Target, the circadian clock protein KaiB from Hymenobacter: MAEAATPLEEDLSFVPEYDLQLYIAGSSPTSMRALDNLRAICAQYLSGRHQLAVVDLHQHPERASEDEVLGVPMLLKKRPGLVRRLVGDLSNRDRVLKALGLL

Starting nanobody (VHH): QVQLQESGGGLVQAGGSLRLSCAASGSGLRPFGDGWYRQAPGKQRELLASIFSNGSTTYADSVKDRFTISRDNAKNTVYLQINSLKPEDTAVYYCNSLAEGASGDFRLYWGQGTQVTVSS

Modelled complex:
Amino acid sequence: MAEAATPLEEDLSFVPEYDLQLYIAGSSPTSMRALDNLRAICAQYLSGRHQLAVVDLHQHPERASEDEVLGVPMLLKKRPGLVRRLVGDLSNRDRVLKALGLL
Amino acid sequence: QVQLQESGGGLVQAGGSLRLSCAASGSGLRPFGDGWYRQAPGKQRELLASIFSNGSTTYADSVKDRFTISRDNAKNTVYLQINSLKPEDTAVYYCNSLAEGASGDFRLYWGQGTQVTVSS
């Protein structure tokens, strides 16, 4: 199934500076707010500089312990720098920016 | 990989309307949530509206009565109907989509934007 990657494939040519994950609990209102808030921040500050994946713990409950999820929703910044975790709906913009190293 | 393409922008007189489209293509598309944003020159990009796979929608207060987000799942296309346009609505409008890739995670994809210009 695996195919050899070429050096010129877009995925191999671009490693986003920010590697972000958001852990959610289904389509709960708090999870949807967190997603809206995070996407707005990524659009405002990290356009072209990030990748974002969303992990739904209703679909992948094992990821909660594997990734040390402290609560839901939770932002995980895997890169750059130190790993940072921020629990909540991400409505405090300054707290999110500080966790991302943008303040 | 999912690709998004916005269309439907253009020049319109104040009071007019446009329907913006965001067509998604790629393998394994399973959208979870889509959003529309805009960015005027010198300003920060702002979230205008979101639509989720369960049908729920959200709107920014600034556009709540004038803009409507909707989705055609058969075409993998999200729309933003923008009515009663004002010169301050002039901006590049962007869509994004959280779509499930082959790995099962939802990944965020951005479009390249479409210009809307509202003349007074």

The site on KaiB spanned a helical face carrying M32, L35, D36, R39 and A43, a strand running from H50 to D56, and nearby residues including I24, S27, Q59, H60 and R63. In the starting model, the nanobody's CDR1, CDR2 and framework met the helical face, while CDR3 lay along the strand. Both chains are numbered sequentially, so nanobody positions follow no antibody numbering scheme. All structures and binding outcomes here are computational predictions, and none was measured.

The first trial, N54T in CDR2, sharply reduced predicted binding relative to the starting sequence, which remained the working design. The asparagine had rested against target S27, and with threonine the complex could not be placed reliably. Threonine branches close to the backbone and lacks the amide, so it may have suited either the loop's shape or that contact poorly.

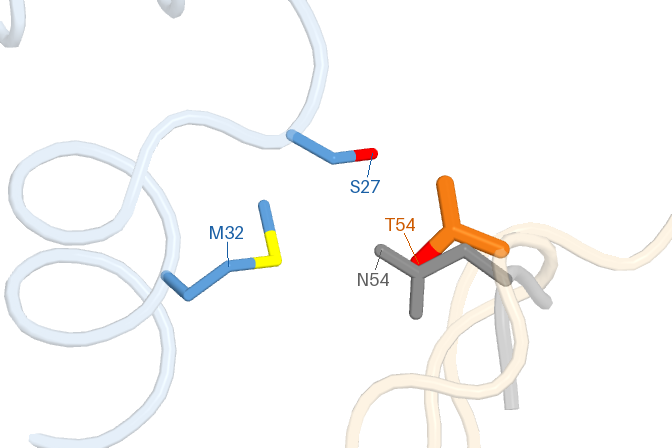
N54T is shown near target S27 and M32, with the old side chain gray, the new one orange and target residues blue, as in all the close-ups. Dashes in these pictures mark polar contacts in a single prediction; a bond that most other predictions lack is treated as absent in the text.

T58V+R107I ranked lower and was dropped. In CDR2, T58 had hydrogen-bonded to target D36, which valine's side chain cannot do, and in CDR3, R107 had leaned on target A53. Both replacements made the surface more hydrophobic, but the variant gave no dependable pose, and their effects could not be separated.

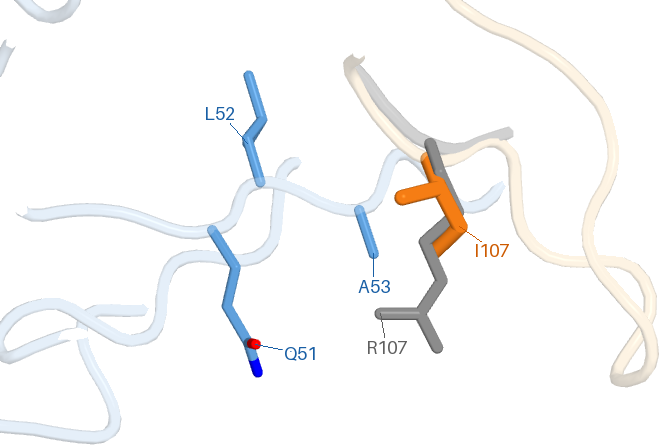
R107I is shown beside target Q51, L52 and A53.

With L98G, the design was far inferior by the score. This CDR3 leucine had sat among target L35, R39 and V54, where the helix meets the strand. Glycine left the binding arrangement uncertain, probably because it emptied that space and made the loop more flexible.

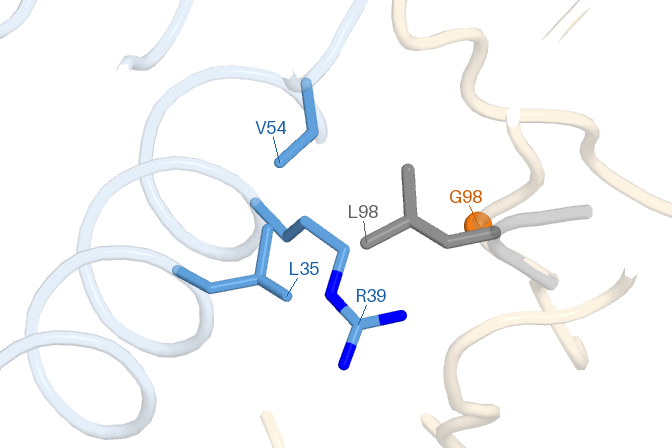
L98G, laid onto the earlier design's pose, is shown with target L35, R39 and V54.

N54H+T58L also ranked much lower, with no trustworthy pose. It put a ring where the binder's asparagine had met target S27 and removed the hydroxyl that had bonded to target D36. Given the first trial, position 54 was a reasonable suspect, although the leucine may have contributed.

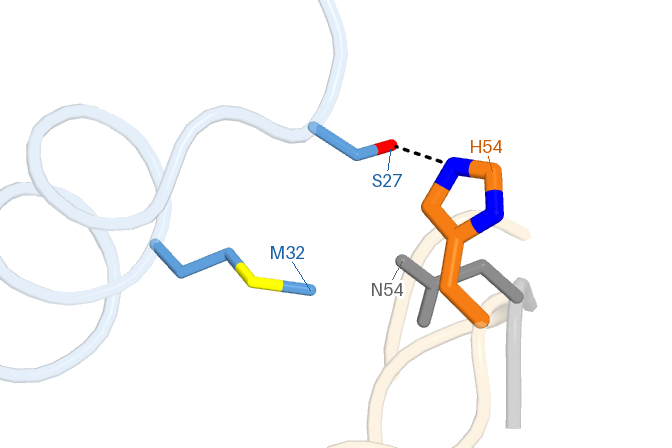
N54H is shown near target S27 and M32.

F32E+L108V greatly reduced predicted binding. In CDR1, F32 had covered target I24 and L35, a hydrophobic patch where a carboxylate would be costly to bury. In CDR3, L108 had lain against target R39 and L52 and made a backbone hydrogen bond with the latter, and valine offered less reach. No reliable complex emerged to show which replacement mattered more, and the starting sequence stayed in place.

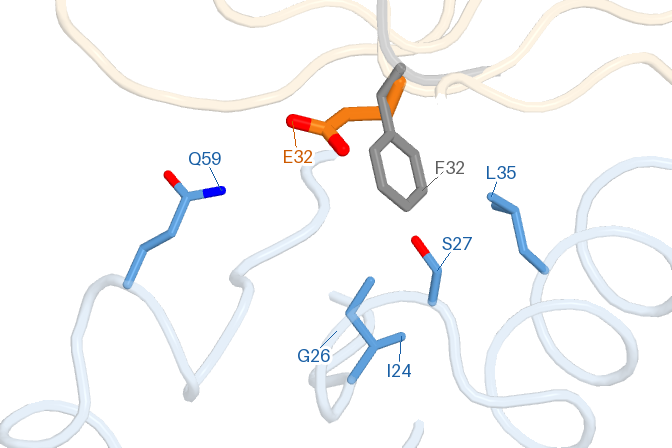
F32E, laid onto the earlier design's pose, is shown with target I24, G26, S27, L35 and Q59.

F52Y+T58G, both in CDR2, greatly improved predicted binding and became the working design. Tyrosine kept the phenylalanine's contacts with target M32 and L35, extended them to D36, and hydrogen-bonded to D36 and R39. A hydrophobic ring with a polar tip suits a helix that has greasy and charged residues side by side. Glycine gave up the bond from T58 to target D36, so that bond was dispensable in this setting.

The rest of the interface shifted too. Binder Y37 gained a hydrogen bond to target R39, binder R45 gained a backbone bond with target Q44, and binder F106 settled against target V54, while binder L108 lost its backbone bond with target L52. The tyrosine was a plausible source of the gain, but neither replacement was tested alone.

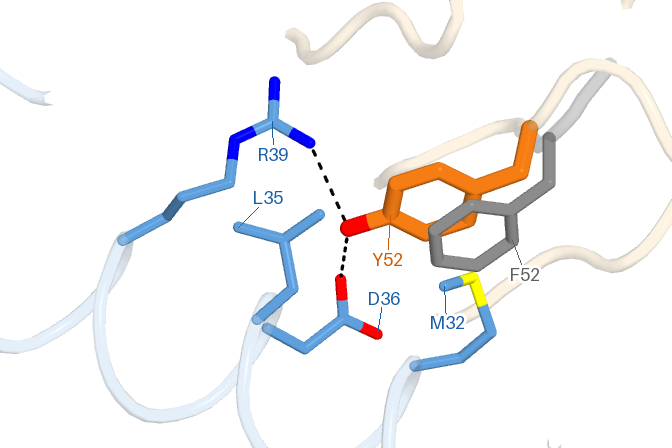
F52Y is shown against target M32, L35, D36 and R39.

R30H+Y52T ranked far below this new working design, and its pose was unresolved. R30 in CDR1 had only grazed target Q59, whereas Y52 had been closely engaged with the helix. Threonine retains a hydroxyl but is probably too short to carry it to target D36 and R39, making position 52 the likelier cause.

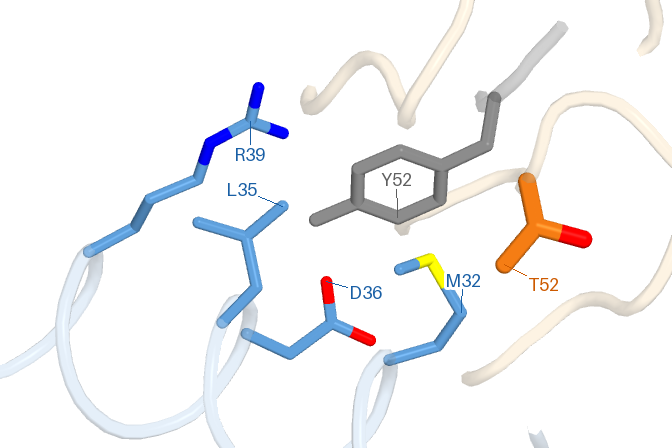
Y52T is shown with target M32, L35, D36 and R39.

Y52G alone caused a large drop in predicted binding. It removed both the ring that lay over target M32 and L35 and the hydroxyl that served D36 and R39, and no convincing pose remained. This single replacement showed how heavily the working design depended on that side chain.

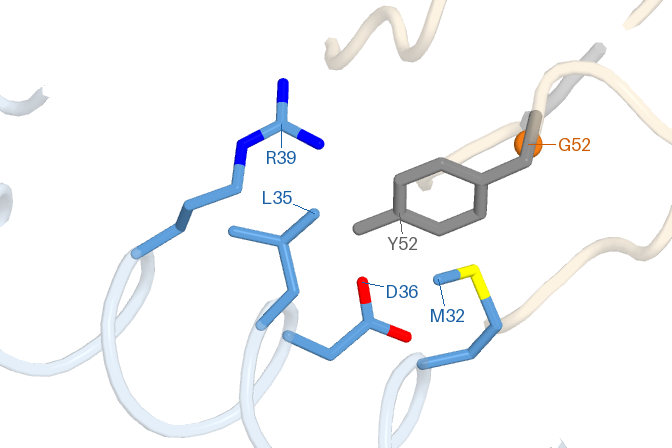
Y52G, laid onto the earlier design's pose, is shown with target M32, L35, D36 and R39.

The CDR3 pair L98I+G104S was much inferior by the score and was set aside. Isoleucine still touched target L35 and R39 but no longer reached V54. At binder position 104, the glycine backbone had hydrogen-bonded to target H60, and serine merely brushed it. Altered branching at 98 or lost backbone freedom at 104 could each have disturbed the loop's fit.

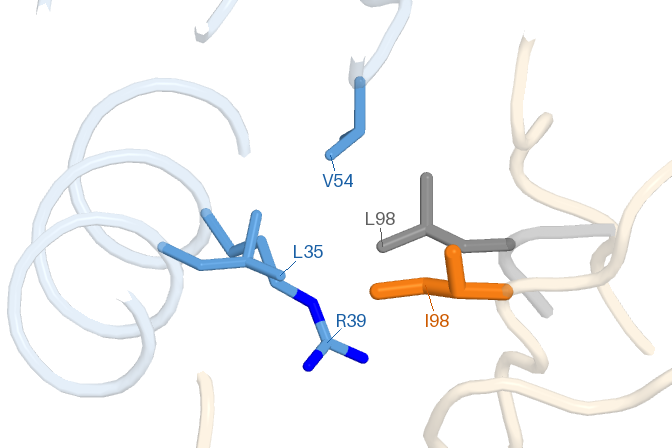
L98I is shown among target L35, R39 and V54.

D105E+F106Y, also in CDR3, ranked higher and was carried forward. The aspartate had made only faint contact with the strand, while the longer glutamate lay across target A53 and V55 and formed a salt bridge with R63. Tyrosine preserved the packing and backbone hydrogen bond with target V54 and added a hydrogen bond to Q59. Each replacement kept its predecessor's character while reaching a new polar partner, so either or both could explain the gain.

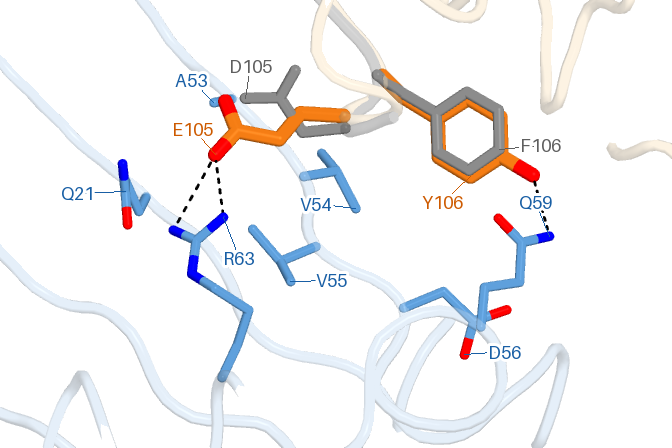
D105E+F106Y is shown with target Q21, A53, V54, V55, D56, Q59 and R63.

For S50A+Y52H, predicted binding was strongly reduced. Alanine lost the hydrogen bond that S50 in CDR2 had made to target D36. Histidine still bonded to D36 and touched target M32, but lacked the tyrosine's contact with L35 and its bond to R39. A smaller polar ring thus did only part of the tyrosine's work, though its cost could not be separated from that of losing the serine.

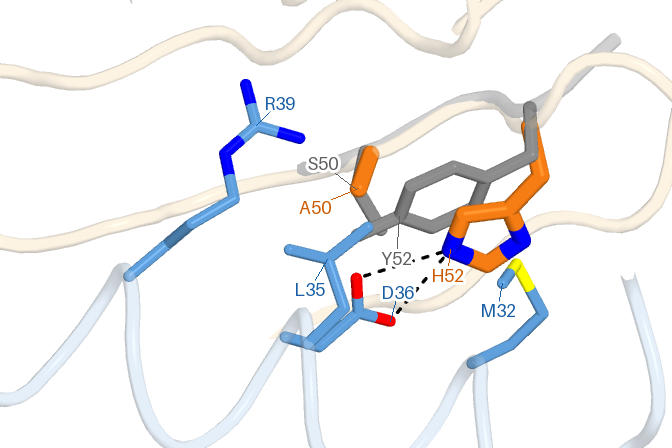
S50A+Y52H is shown against target M32, L35, D36 and R39.

L108E improved predicted binding and joined the working design. Leucine had by then been packing against target L52 alone. Glutamate kept that contact and added a hydrogen bond to target H50, suggesting that this end of the strand suited a carbon stem with a polar tip. The gain came even though binder L98 lost contact with target V54, so that contact was evidently not essential.

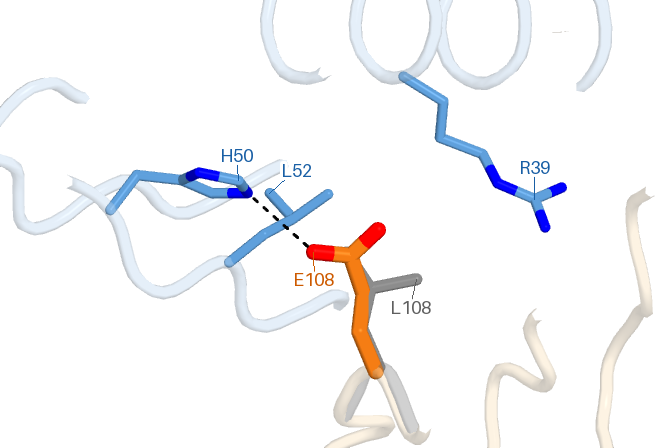
L108E is shown near target R39, H50 and L52.

F32L+S50Y ranked much lower. Leucine still met target I24 and L35 but missed M32, which the phenylalanine had also covered in the working design. Tyrosine lost the serine's hydrogen bond to target D36 and hardly engaged the helix. In the framework, binder L47 came away from target D36 and A40, and binder R45 lost its backbone bond with target Q44. That wider loosening would fit a bulky residue at 50 pushing the surfaces apart, although the smaller residue at 32 may also have hurt.

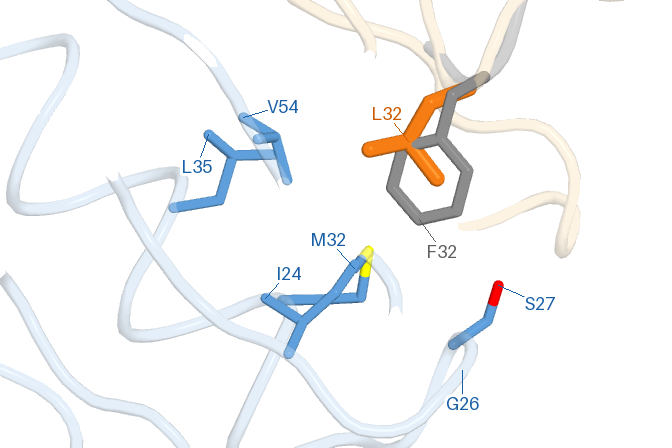
F32L is shown with target I24, G26, S27, M32, L35 and V54.

D34S in CDR1 left predicted binding essentially unchanged and was not adopted. Both side chains lay at the fringe of target R39. Despite its opposite charge, the aspartate had formed no salt bridge with that arginine, which probably explains why removing the charge mattered little.

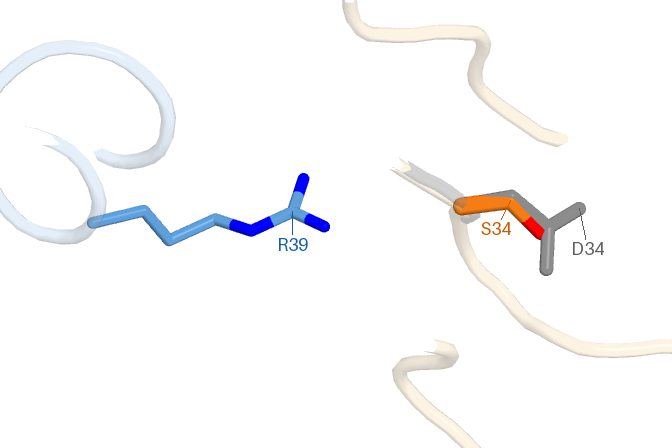
D34S is shown near target R39.

With S50D+N54F, the design was markedly inferior by the score. Aspartate formed a salt bridge with target R39, but it also put a negative charge beside target D36, to which serine had hydrogen-bonded. Phenylalanine touched target S27 and M32 but gave up the hydrogen bond that N54 now made to the S27 backbone. Binder L47 and Y52 both lost their packing against target D36. The new contacts apparently did not offset the charge repulsion and lost bonds.

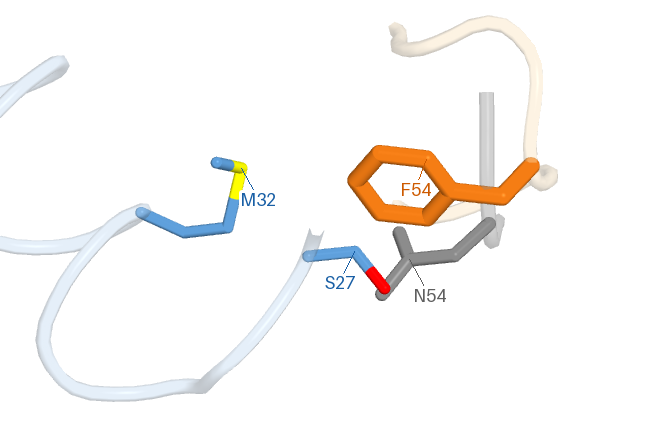
N54F is shown against target S27 and M32.

E108T reduced predicted binding and was not kept. Threonine lost the hydrogen bond to target H50 and scarcely reached L52. Since both leucine and glutamate had packed against L52, the position seemed to need length, with polarity helping when it could reach the histidine.

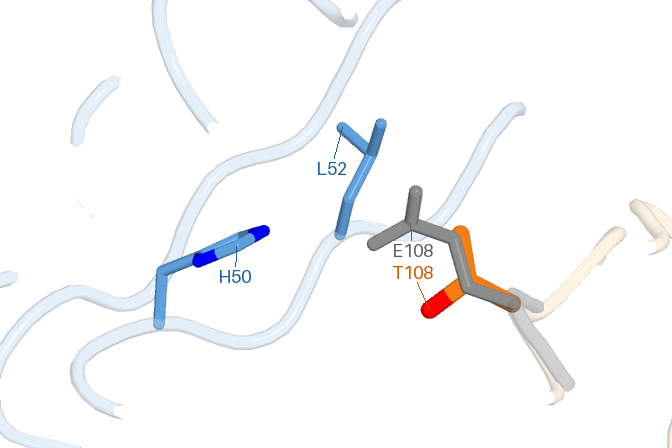
E108T is shown beside target H50 and L52.

The best design overall was the one reached in the L108E trial, carrying F52Y+T58G+D105E+F106Y+L108E. It ranked far above the starting nanobody, and its interface was predicted with confidence.

Final sequence: QVQLQESGGGLVQAGGSLRLSCAASGSGLRPFGDGWYRQAPGKQRELLASIYSNGSTGYADSVKDRFTISRDNAKNTVYLQINSLKPEDTAVYYCNSLAEGASGEYREYWGQGTQVTVSS

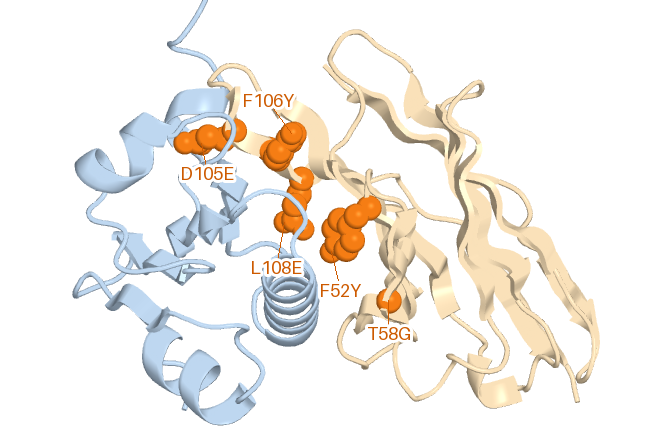
The whole final complex is shown with the target pale blue, the binder pale orange and the side chains that differ from the start as orange spheres.

On KaiB's helical face, the predictions favor hydrophobic cover combined with well-placed hydrogen bonds. Binder Y52 supplied both, spanning target M32 and L35 while bonding to D36 and R39. Binder L98 filled the space by target L35 and R39, and F32 covered target I24, M32 and L35. Small, neutral polar residues suited the neighboring positions, with binder S50 bonding to target D36 and N54 to the S27 backbone, though the evidence for F32 and S50 came only from paired replacements. Binder Y37 and N96 also bonded to target R39, and framework Q44, R45 and L47 met the helix farther along, but none of these was varied.

Along the strand, the predictions favor side chains long enough to lie on the surface and reach a polar partner beyond it: binder E105 to target R63, Y106 to Q59 and E108 to H50. The modelled backbone bonds from binder G104 to target H60 and from Y106 to target V54 are worth preserving. The results argue against shrinking binder positions 52, 98 or 108 and against threonine at 54. More tentatively, they also disfavor a charge on the hydrophobic patch under position 32, and either bulk or an acid at position 50, next to target D36.